The target is a bacterial protein of the DUF488 family, possibly a single domain of it. The binding site is mostly loops, with some helix and strand, and mixes aromatic side chains with many lysines and arginines.

Target sequence: MSVKTKCVYDEAEPDDGFRLLVMRFWPRGVRKDRVDGWEKELGAPKDLIKDWKSGAITWAEFSKRYRTAMREQQGKIAELAERANKETITLLCSCREGNRCHRFLLKKLIAKSG

The binder is an antibody Fv, starting as: VH: QVQLVQSGAEVKKPGSSVKVSCKASGGTFGDTPLSWVRQAPGQGLEWMGWIFPAIGDTNYAQKFQGRVIITADESSNTAYMELNSLKSEDTAVYYCAKDELYDSDSSGGYNIAVITIWGQGTMVTVSS VL: DIVLTQTPLSLPVSLGDQASISCRSSQSLLDSFGDNTLHWYLQKPGQSPKLLIYKASNRASGVPDRFSGSGSGTDFTLKISRVEAEDLGVYFCSQGLNNRPDTFGAGTKLELK

Computed backbone of the complex, before any changes:
Amino acid sequence: MSVKTKCVYDEAEPDDGFRLLVMRFWPRGVRKDRVDGWEKELGAPKDLIKDWKSGAITWAEFSKRYRTAMREQQGKIAELAERANKETITLLCSCREGNRCHRFLLKKLIAKSG
Amino acid sequence: QVQLVQSGAEVKKPGSSVKVSCKASGGTFGDTPLSWVRQAPGQGLEWMGWIFPAIGDTNYAQKFQGRVIITADESSNTAYMELNSLKSEDTAVYYCAKDELYDSDSSGGYNIAVITIWGQGTMVTVSS
Amino acid sequence: DIVLTQTPLSLPVSLGDQASISCRSSQSLLDSFGDNTLHWYLQKPGQSPKLLIYKASNRASGVPDRFSGSGSGTDFTLKISRVEAEDLGVYFCSQGLNNRPDTFGAGTKLELK
């Protein structure tokens, strides 16, 4: 199984495989041809983003709510786990490397499904 | 076609605050950034900050950090810029401005991250 | 912050002249997509700014083809092949690299001799 995480503003590399944008909203300035797919529902829900960006919740609370929301997406996560056994999937979001980001939580969820 | 209409001119005393509104019509409000840009008389353009209205995410120029609050209300398609502790050097025309999303009909398409639509401006005069 | 330096600050012209305005950036404006994130605006007296050129060389809708933009990285140029009365005003370059504050050049006033 091969799942990578990357900032969407970083340079695309040939070994990224299938480049999947996992954001609720399209990020500023990203061209459509930079991604192979867009799964809005694998991004954090709108209200969760608002609470996180406002400072109203901790990362622990964000992580718990994100995992709960992804229970509704178990079918898609299982599909990605099967695909990741055949080719590399790179999960993309606009967070800078080293930042707390749902793409790392999603990577773990995909790995657990497989 | 998005249009931005701003609130009217204001005269303020030093030390007070001003809150300028910017109402969007004719397009999407929440999905692209809205910026505030000011222009002192005879001077250039100065970016103050932006908001992503759908999620309330903001980014402020360092010069204005701590003095400016940018907010948005999706239910009314209106953004606000509040500038606190006004000084005479804050006398300026204040613009709201919004990115427009373009889809290319050529191979690949793209989203243009550029301010395209401008409000008419709001004159704020700070004098004793 | 990315600093944009425009030259000249004032450009006196006669109608029909060619005009050329420079914008230099303190750091490269080339993003990872290969786009130069440098834009040009015209502000006519008493009006809001209007987008002319985006991503260095692309004319915005409705902009006449006498306007052209060029350059890459740190050095950019706006040219007007034959100045008309409606072109008079102040020209600003701007940059919009992701996750950075947008910034503007100081402006170039295009005015009659």

Numbering runs sequentially along each chain rather than following an antibody scheme. All structures and binding changes come from a model's assessment of each variant, not from measurement.

## Design 1

What does heavy-chain D99G + N111E with light-chain F33S + D35S do to the starting template?

Prediction: A large loss of binding. Heavy-chain D99 and light-chain D35 give up salt bridges to target R28 and R31, respectively. Also gone are the light-chain F33 ring, which lies against target Y9, V30, R31 and R34, and heavy-chain N111, which meets target W26. The variant cannot be placed reliably, and no single mutation can be blamed.

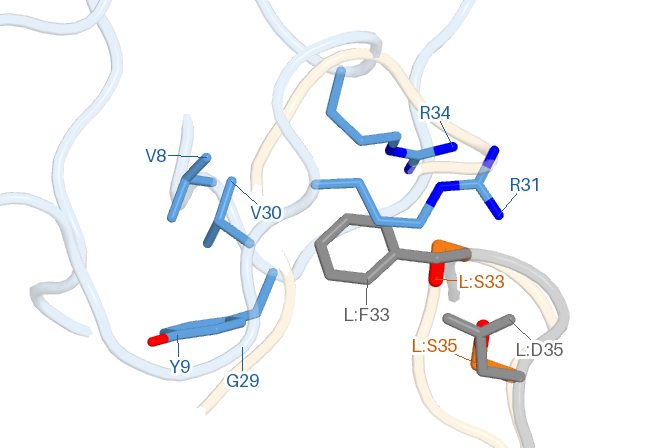
Light-chain F33S + D35S overlaid on the earlier pose near target Y9, R31 and R34, with old side chains gray, new ones orange and target residues blue. Only one of the repeated predictions is pictured each time, with dashes for its possible hydrogen bonds; the discussion ignores those that don't recur across predictions.

## Design 2

How does heavy-chain F52H + I55W + G108K + N111S fare?

Prediction: It is expected to impair binding severely. In the template, heavy-chain F52 and I55 of CDR-H2 both rest on target F25, and I55 also reaches target I49. A more polar ring and a bulkier neighbour may spoil this hydrophobic fit, though the modelled pose is too uncertain to tell.

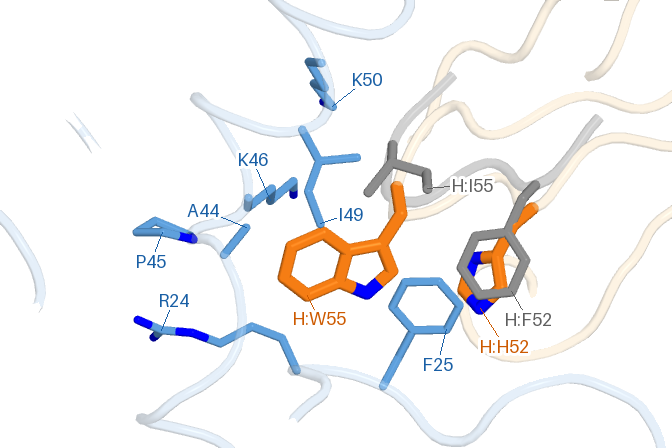
Heavy-chain F52H + I55W near target F25, K46 and I49.

## Design 3

What follows from heavy-chain F52W + D57E + V114R with light-chain N98R?

Prediction: Modelled binding falls sharply, and the starting template stays. Before mutation, heavy-chain F52 meets target F25, heavy-chain D57 pairs with target K53, and light-chain N98 touches target Y9. Afterwards no dependable pose emerges. Larger side chains and extra positive charge near a basic surface are plausible causes.

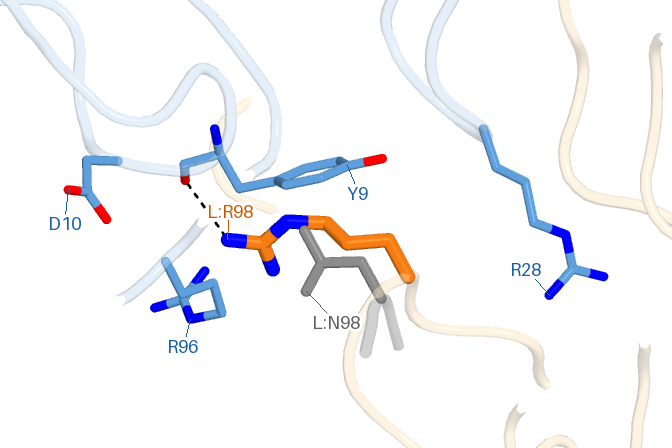
Light-chain N98R with target Y9, D10, R28 and R96.

## Design 4

Does heavy-chain G108S, in CDR-H3, make a difference?

Prediction: Computed binding is essentially unchanged, so the template remains. Neither glycine nor serine holds a steady contact here, and added packing between light-chain D35 and target R31 brings no evident benefit.

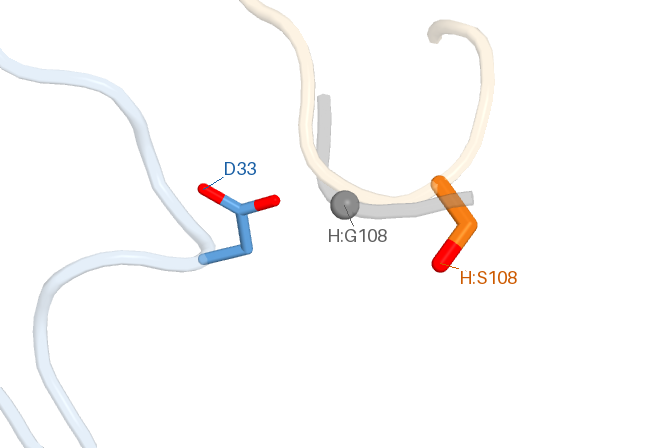
Heavy-chain G108S near target D33.

## Design 5

What is the effect of light-chain G96T, in CDR-L3?

Prediction: A gain in modelled binding makes this the new template. Glycine has no stable contact, whereas threonine just reaches target R28. Its small branched side chain may fill space beside the arginine or steady the loop.

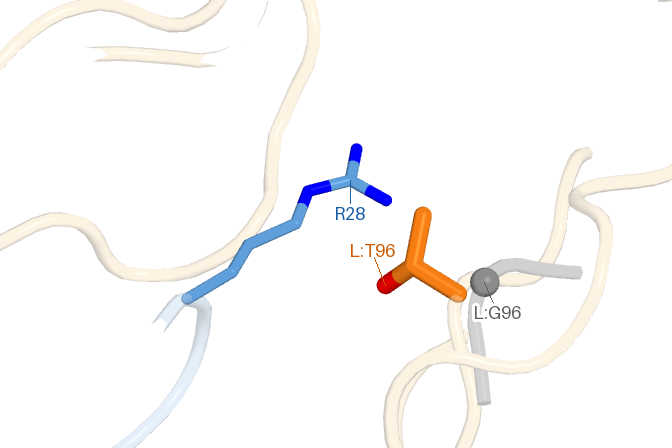
Light-chain G96T beside target R28.

## Design 6

How does heavy-chain N111S with light-chain S32G compare with the template?

Prediction: Binding is expected to stay level, and neither mutation is kept. In this template, heavy-chain N111 makes a backbone hydrogen bond with target G29, which serine preserves. Light-chain G32 keeps a backbone bond to target R34 but loses serine's contacts with target Y9 and E11, at no apparent net cost.

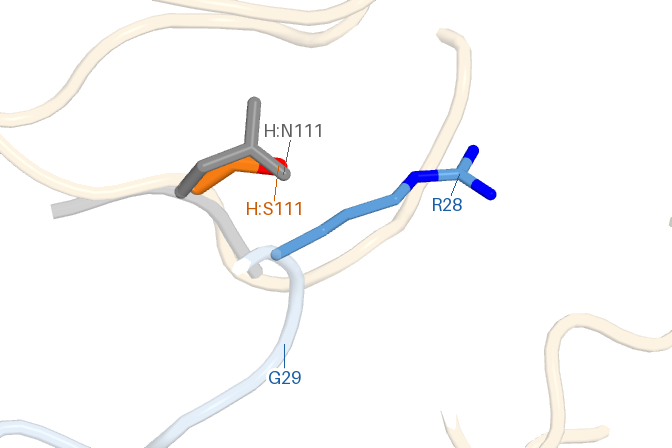
Heavy-chain N111S beside target R28 and G29.

## Design 7

What happens with heavy-chain G108D and light-chain N98P?

Prediction: The pair is predicted to improve binding and joins the template. Light-chain position 98 trades a backbone hydrogen bond to target R96 for packing against target Y9, and proline often sits well on aromatic rings. Heavy-chain D108 grazes target V30, R31 and K32, where glycine grazes only K32, bringing negative charge to a basic stretch. Either mutation could be responsible.

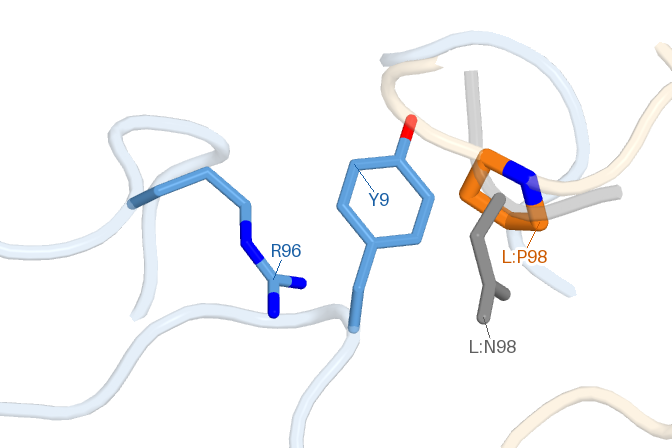
Light-chain N98P with target Y9 and R96.

## Design 8

What does heavy-chain S107L, in CDR-H3, change?

Prediction: There is no appreciable shift in computed binding, so serine stays. A backbone hydrogen bond with target K32 gives way to a glancing contact, suggesting that this bond contributes little.

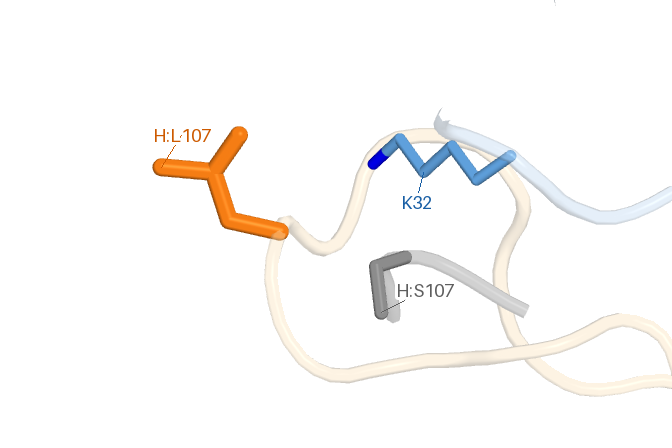
Heavy-chain S107L near target K32, with the old binder overlaid on the new pose.

## Design 9

Where does heavy-chain D31E + N111S + A113G with light-chain D31L lead?

Prediction: To a predicted gain, and all four mutations enter the template. Heavy-chain S111 loses asparagine's packing against target R28 but adds a second hydrogen bond to the backbone of target G29. Heavy-chain G113 only brushes target R28 and G29, whereas alanine rests on R28. Smaller residues may let CDR-H3 settle against this loop.

Heavy-chain E31 still meets target F25, and light-chain position 31 has no steady contact before or after. Elsewhere, light-chain S32 gains a hydrogen bond to target D10 while some contacts with target R28, V30 and R34 lapse. Credit cannot be assigned, particularly as N111S also appears in the neutral design 6.

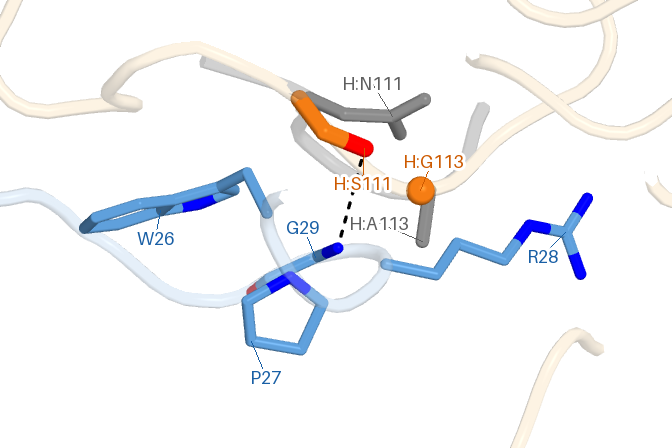
Heavy-chain N111S + A113G along target W26, P27, R28 and G29.

## Design 10

Does heavy-chain D108S alter binding?

Prediction: The modelled effect is negligible, and aspartate is retained. Serine swaps light contacts with target V30 and R31 for a hydrogen bond to target K40, while heavy-chain Y110 leaves target W38 and heavy-chain S111 loses its extra bond. The negative charge seems dispensable, hinting that proline matters more in design 7.

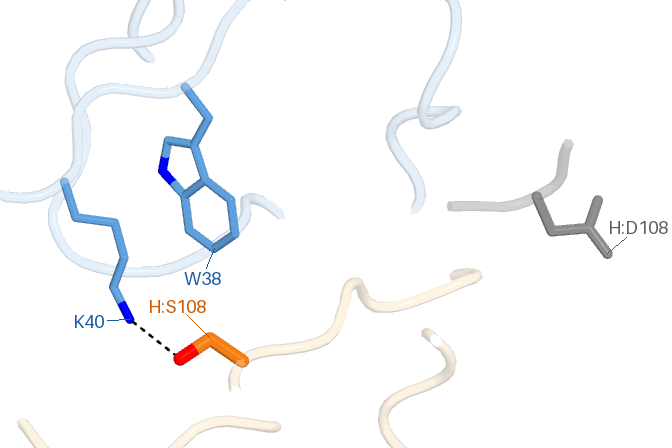
Heavy-chain D108S near target W38 and K40, with the old binder overlaid on the new pose.

## Design 11

How does the template respond to heavy-chain S107G + I115Y?

Prediction: With a loss of computed binding, so both are set aside. Glycine drops faint contacts with target R31 and K32, and tyrosine, like isoleucine, only skims target R28. Heavy-chain S111 loses its extra bond, but that also happens in the neutral design 10. The contacts leave this result unexplained.

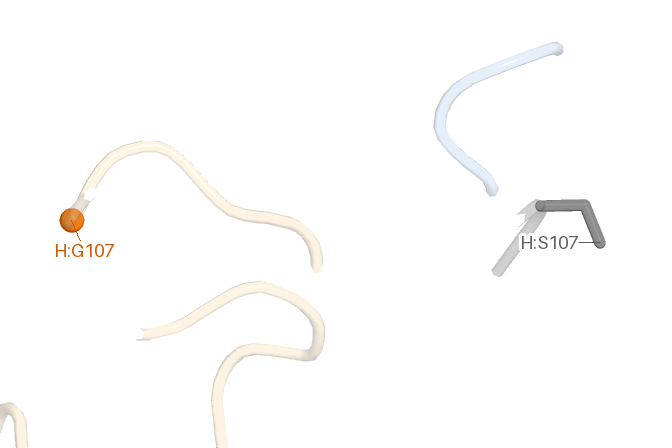
Heavy-chain S107G, with the old binder overlaid on the new pose and no target residue close enough to draw.

## Design 12

What comes of heavy-chain E31V + W50Y + S111M with light-chain N99S?

Prediction: A large predicted loss. The pose shifts, and heavy-chain positions 31 and 111 lose hold of target F25 and G29, respectively. Light-chain position 99 leaves target R96, while heavy-chain position 50 has no steady contact either way. Methionine may be too long for a place that accepts serine or asparagine, but its effect is not isolated.

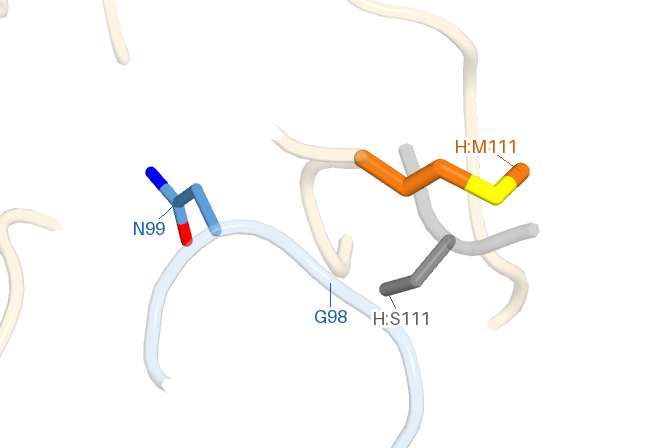
Heavy-chain S111M near target G98 and N99, with the old binder overlaid on the new pose.

## Design 13

What does heavy-chain D99F, in CDR-H3, do on its own?

Prediction: It is predicted to impair binding and is not kept. Phenylalanine lies against target R28, but the aspartate's salt bridge to it is gone, and light-chain F33 loses contact with target R31. Even with a new backbone bond from heavy-chain G113 to target R28, packing appears a poor substitute for charge pairing.

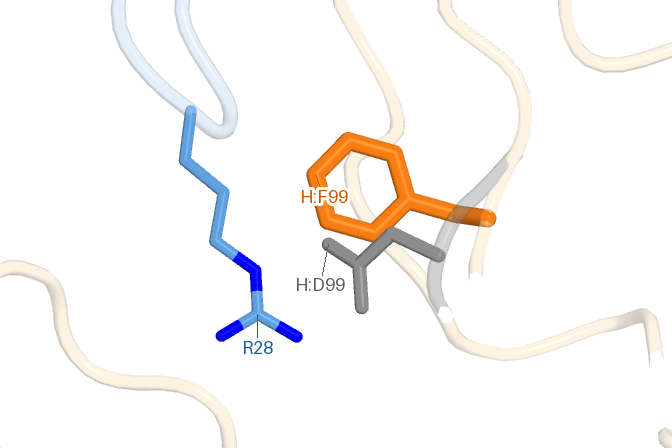
Heavy-chain D99F beside target R28.

## Design 14

How does heavy-chain F52Y + I112N with light-chain N99W + D102Q perform?

Prediction: Computed binding drops steeply, leaving the template as it is. Both heavy-chain positions keep their contacts, and light-chain W99 reaches target Y9 as well as R96. However, light-chain Q102 forfeits the salt bridge to target R28, and new bridges to target K32 and K40 do not rescue the design. Design 13 makes that lost charge the leading suspect, though it is not tested alone.

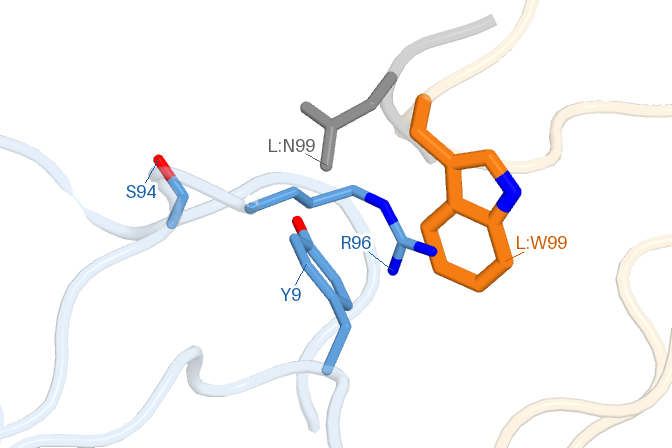
Light-chain N99W with target Y9, S94 and R96.

## Design 15

What results from light-chain F33N, in CDR-L1?

Prediction: A loss in modelled binding, so phenylalanine stays. Its ring lies against target R31 and R34, whereas asparagine offers only a backbone hydrogen bond to R34. Light-chain S32 also loses its bonds to target Y9 and D10. New polar contacts, including a salt bridge from light-chain D35 to target R34, apparently cannot replace a flat surface against the arginines.

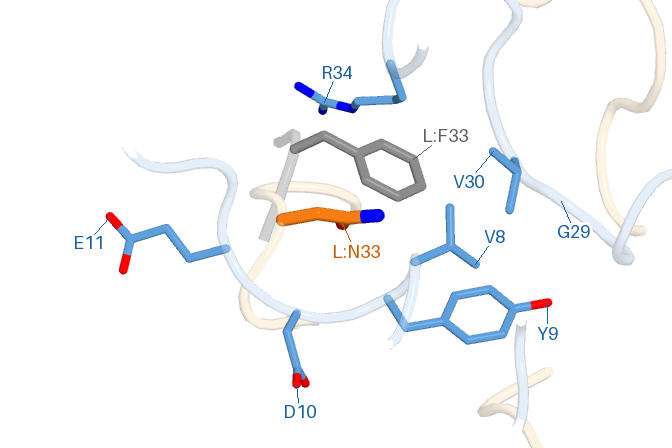
Light-chain F33N near target Y9, D10, V30 and R34.

## The resulting binder

Design 9 is the best overall, with a large predicted gain over the start. It carries heavy-chain D31E + G108D + N111S + A113G and light-chain D31L + G96T + N98P, and its interface is modelled with confidence.

Final sequence: VH: QVQLVQSGAEVKKPGSSVKVSCKASGGTFGETPLSWVRQAPGQGLEWMGWIFPAIGDTNYAQKFQGRVIITADESSNTAYMELNSLKSEDTAVYYCAKDELYDSDSSDGYSIGVITIWGQGTMVTVSS VL: DIVLTQTPLSLPVSLGDQASISCRSSQSLLLSFGDNTLHWYLQKPGQSPKLLIYKASNRASGVPDRFSGSGSGTDFTLKISRVEAEDLGVYFCSQTLPNRPDTFGAGTKLELK

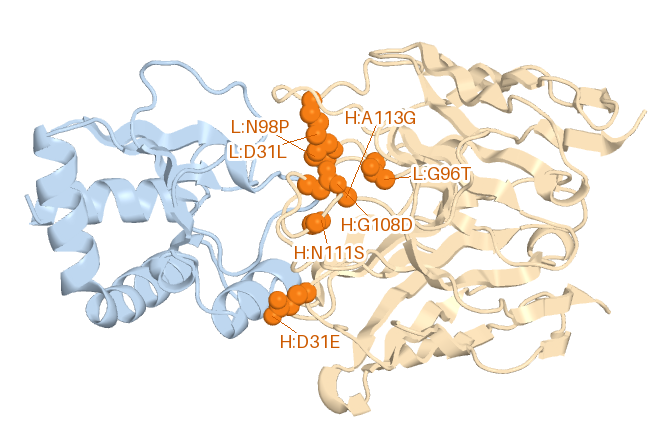
The whole final complex, with the target pale blue, the binder pale orange and side chains that differ from the start as orange spheres.

## What this target wants

The predictions favor acidic partners for the target's basic residues. Target R28 appears central, paired with heavy-chain D99 and light-chain D102 and flanked by the small light-chain T96. Further salt bridges, none tested alone, join light-chain D35 to target R31 and heavy-chain D57 and E74 to target K53 and K46, respectively.

They also favor an aromatic ring at light-chain 33 against target R31 and R34. Less directly, they support proline at light-chain 98 on target Y9, hydrophobic heavy-chain F52 and I55 around target F25, and small residues at heavy-chain 111 and 113 beside target G29. Heavy-chain Y110 adds packing against target W26, K32 and W38, while heavy-chain 107 and 108 tolerate the single mutations tried.

The predictions argue against neutralizing either aspartate at target R28, trading light-chain F33 for a small polar residue, or enlarging several contact residues at once.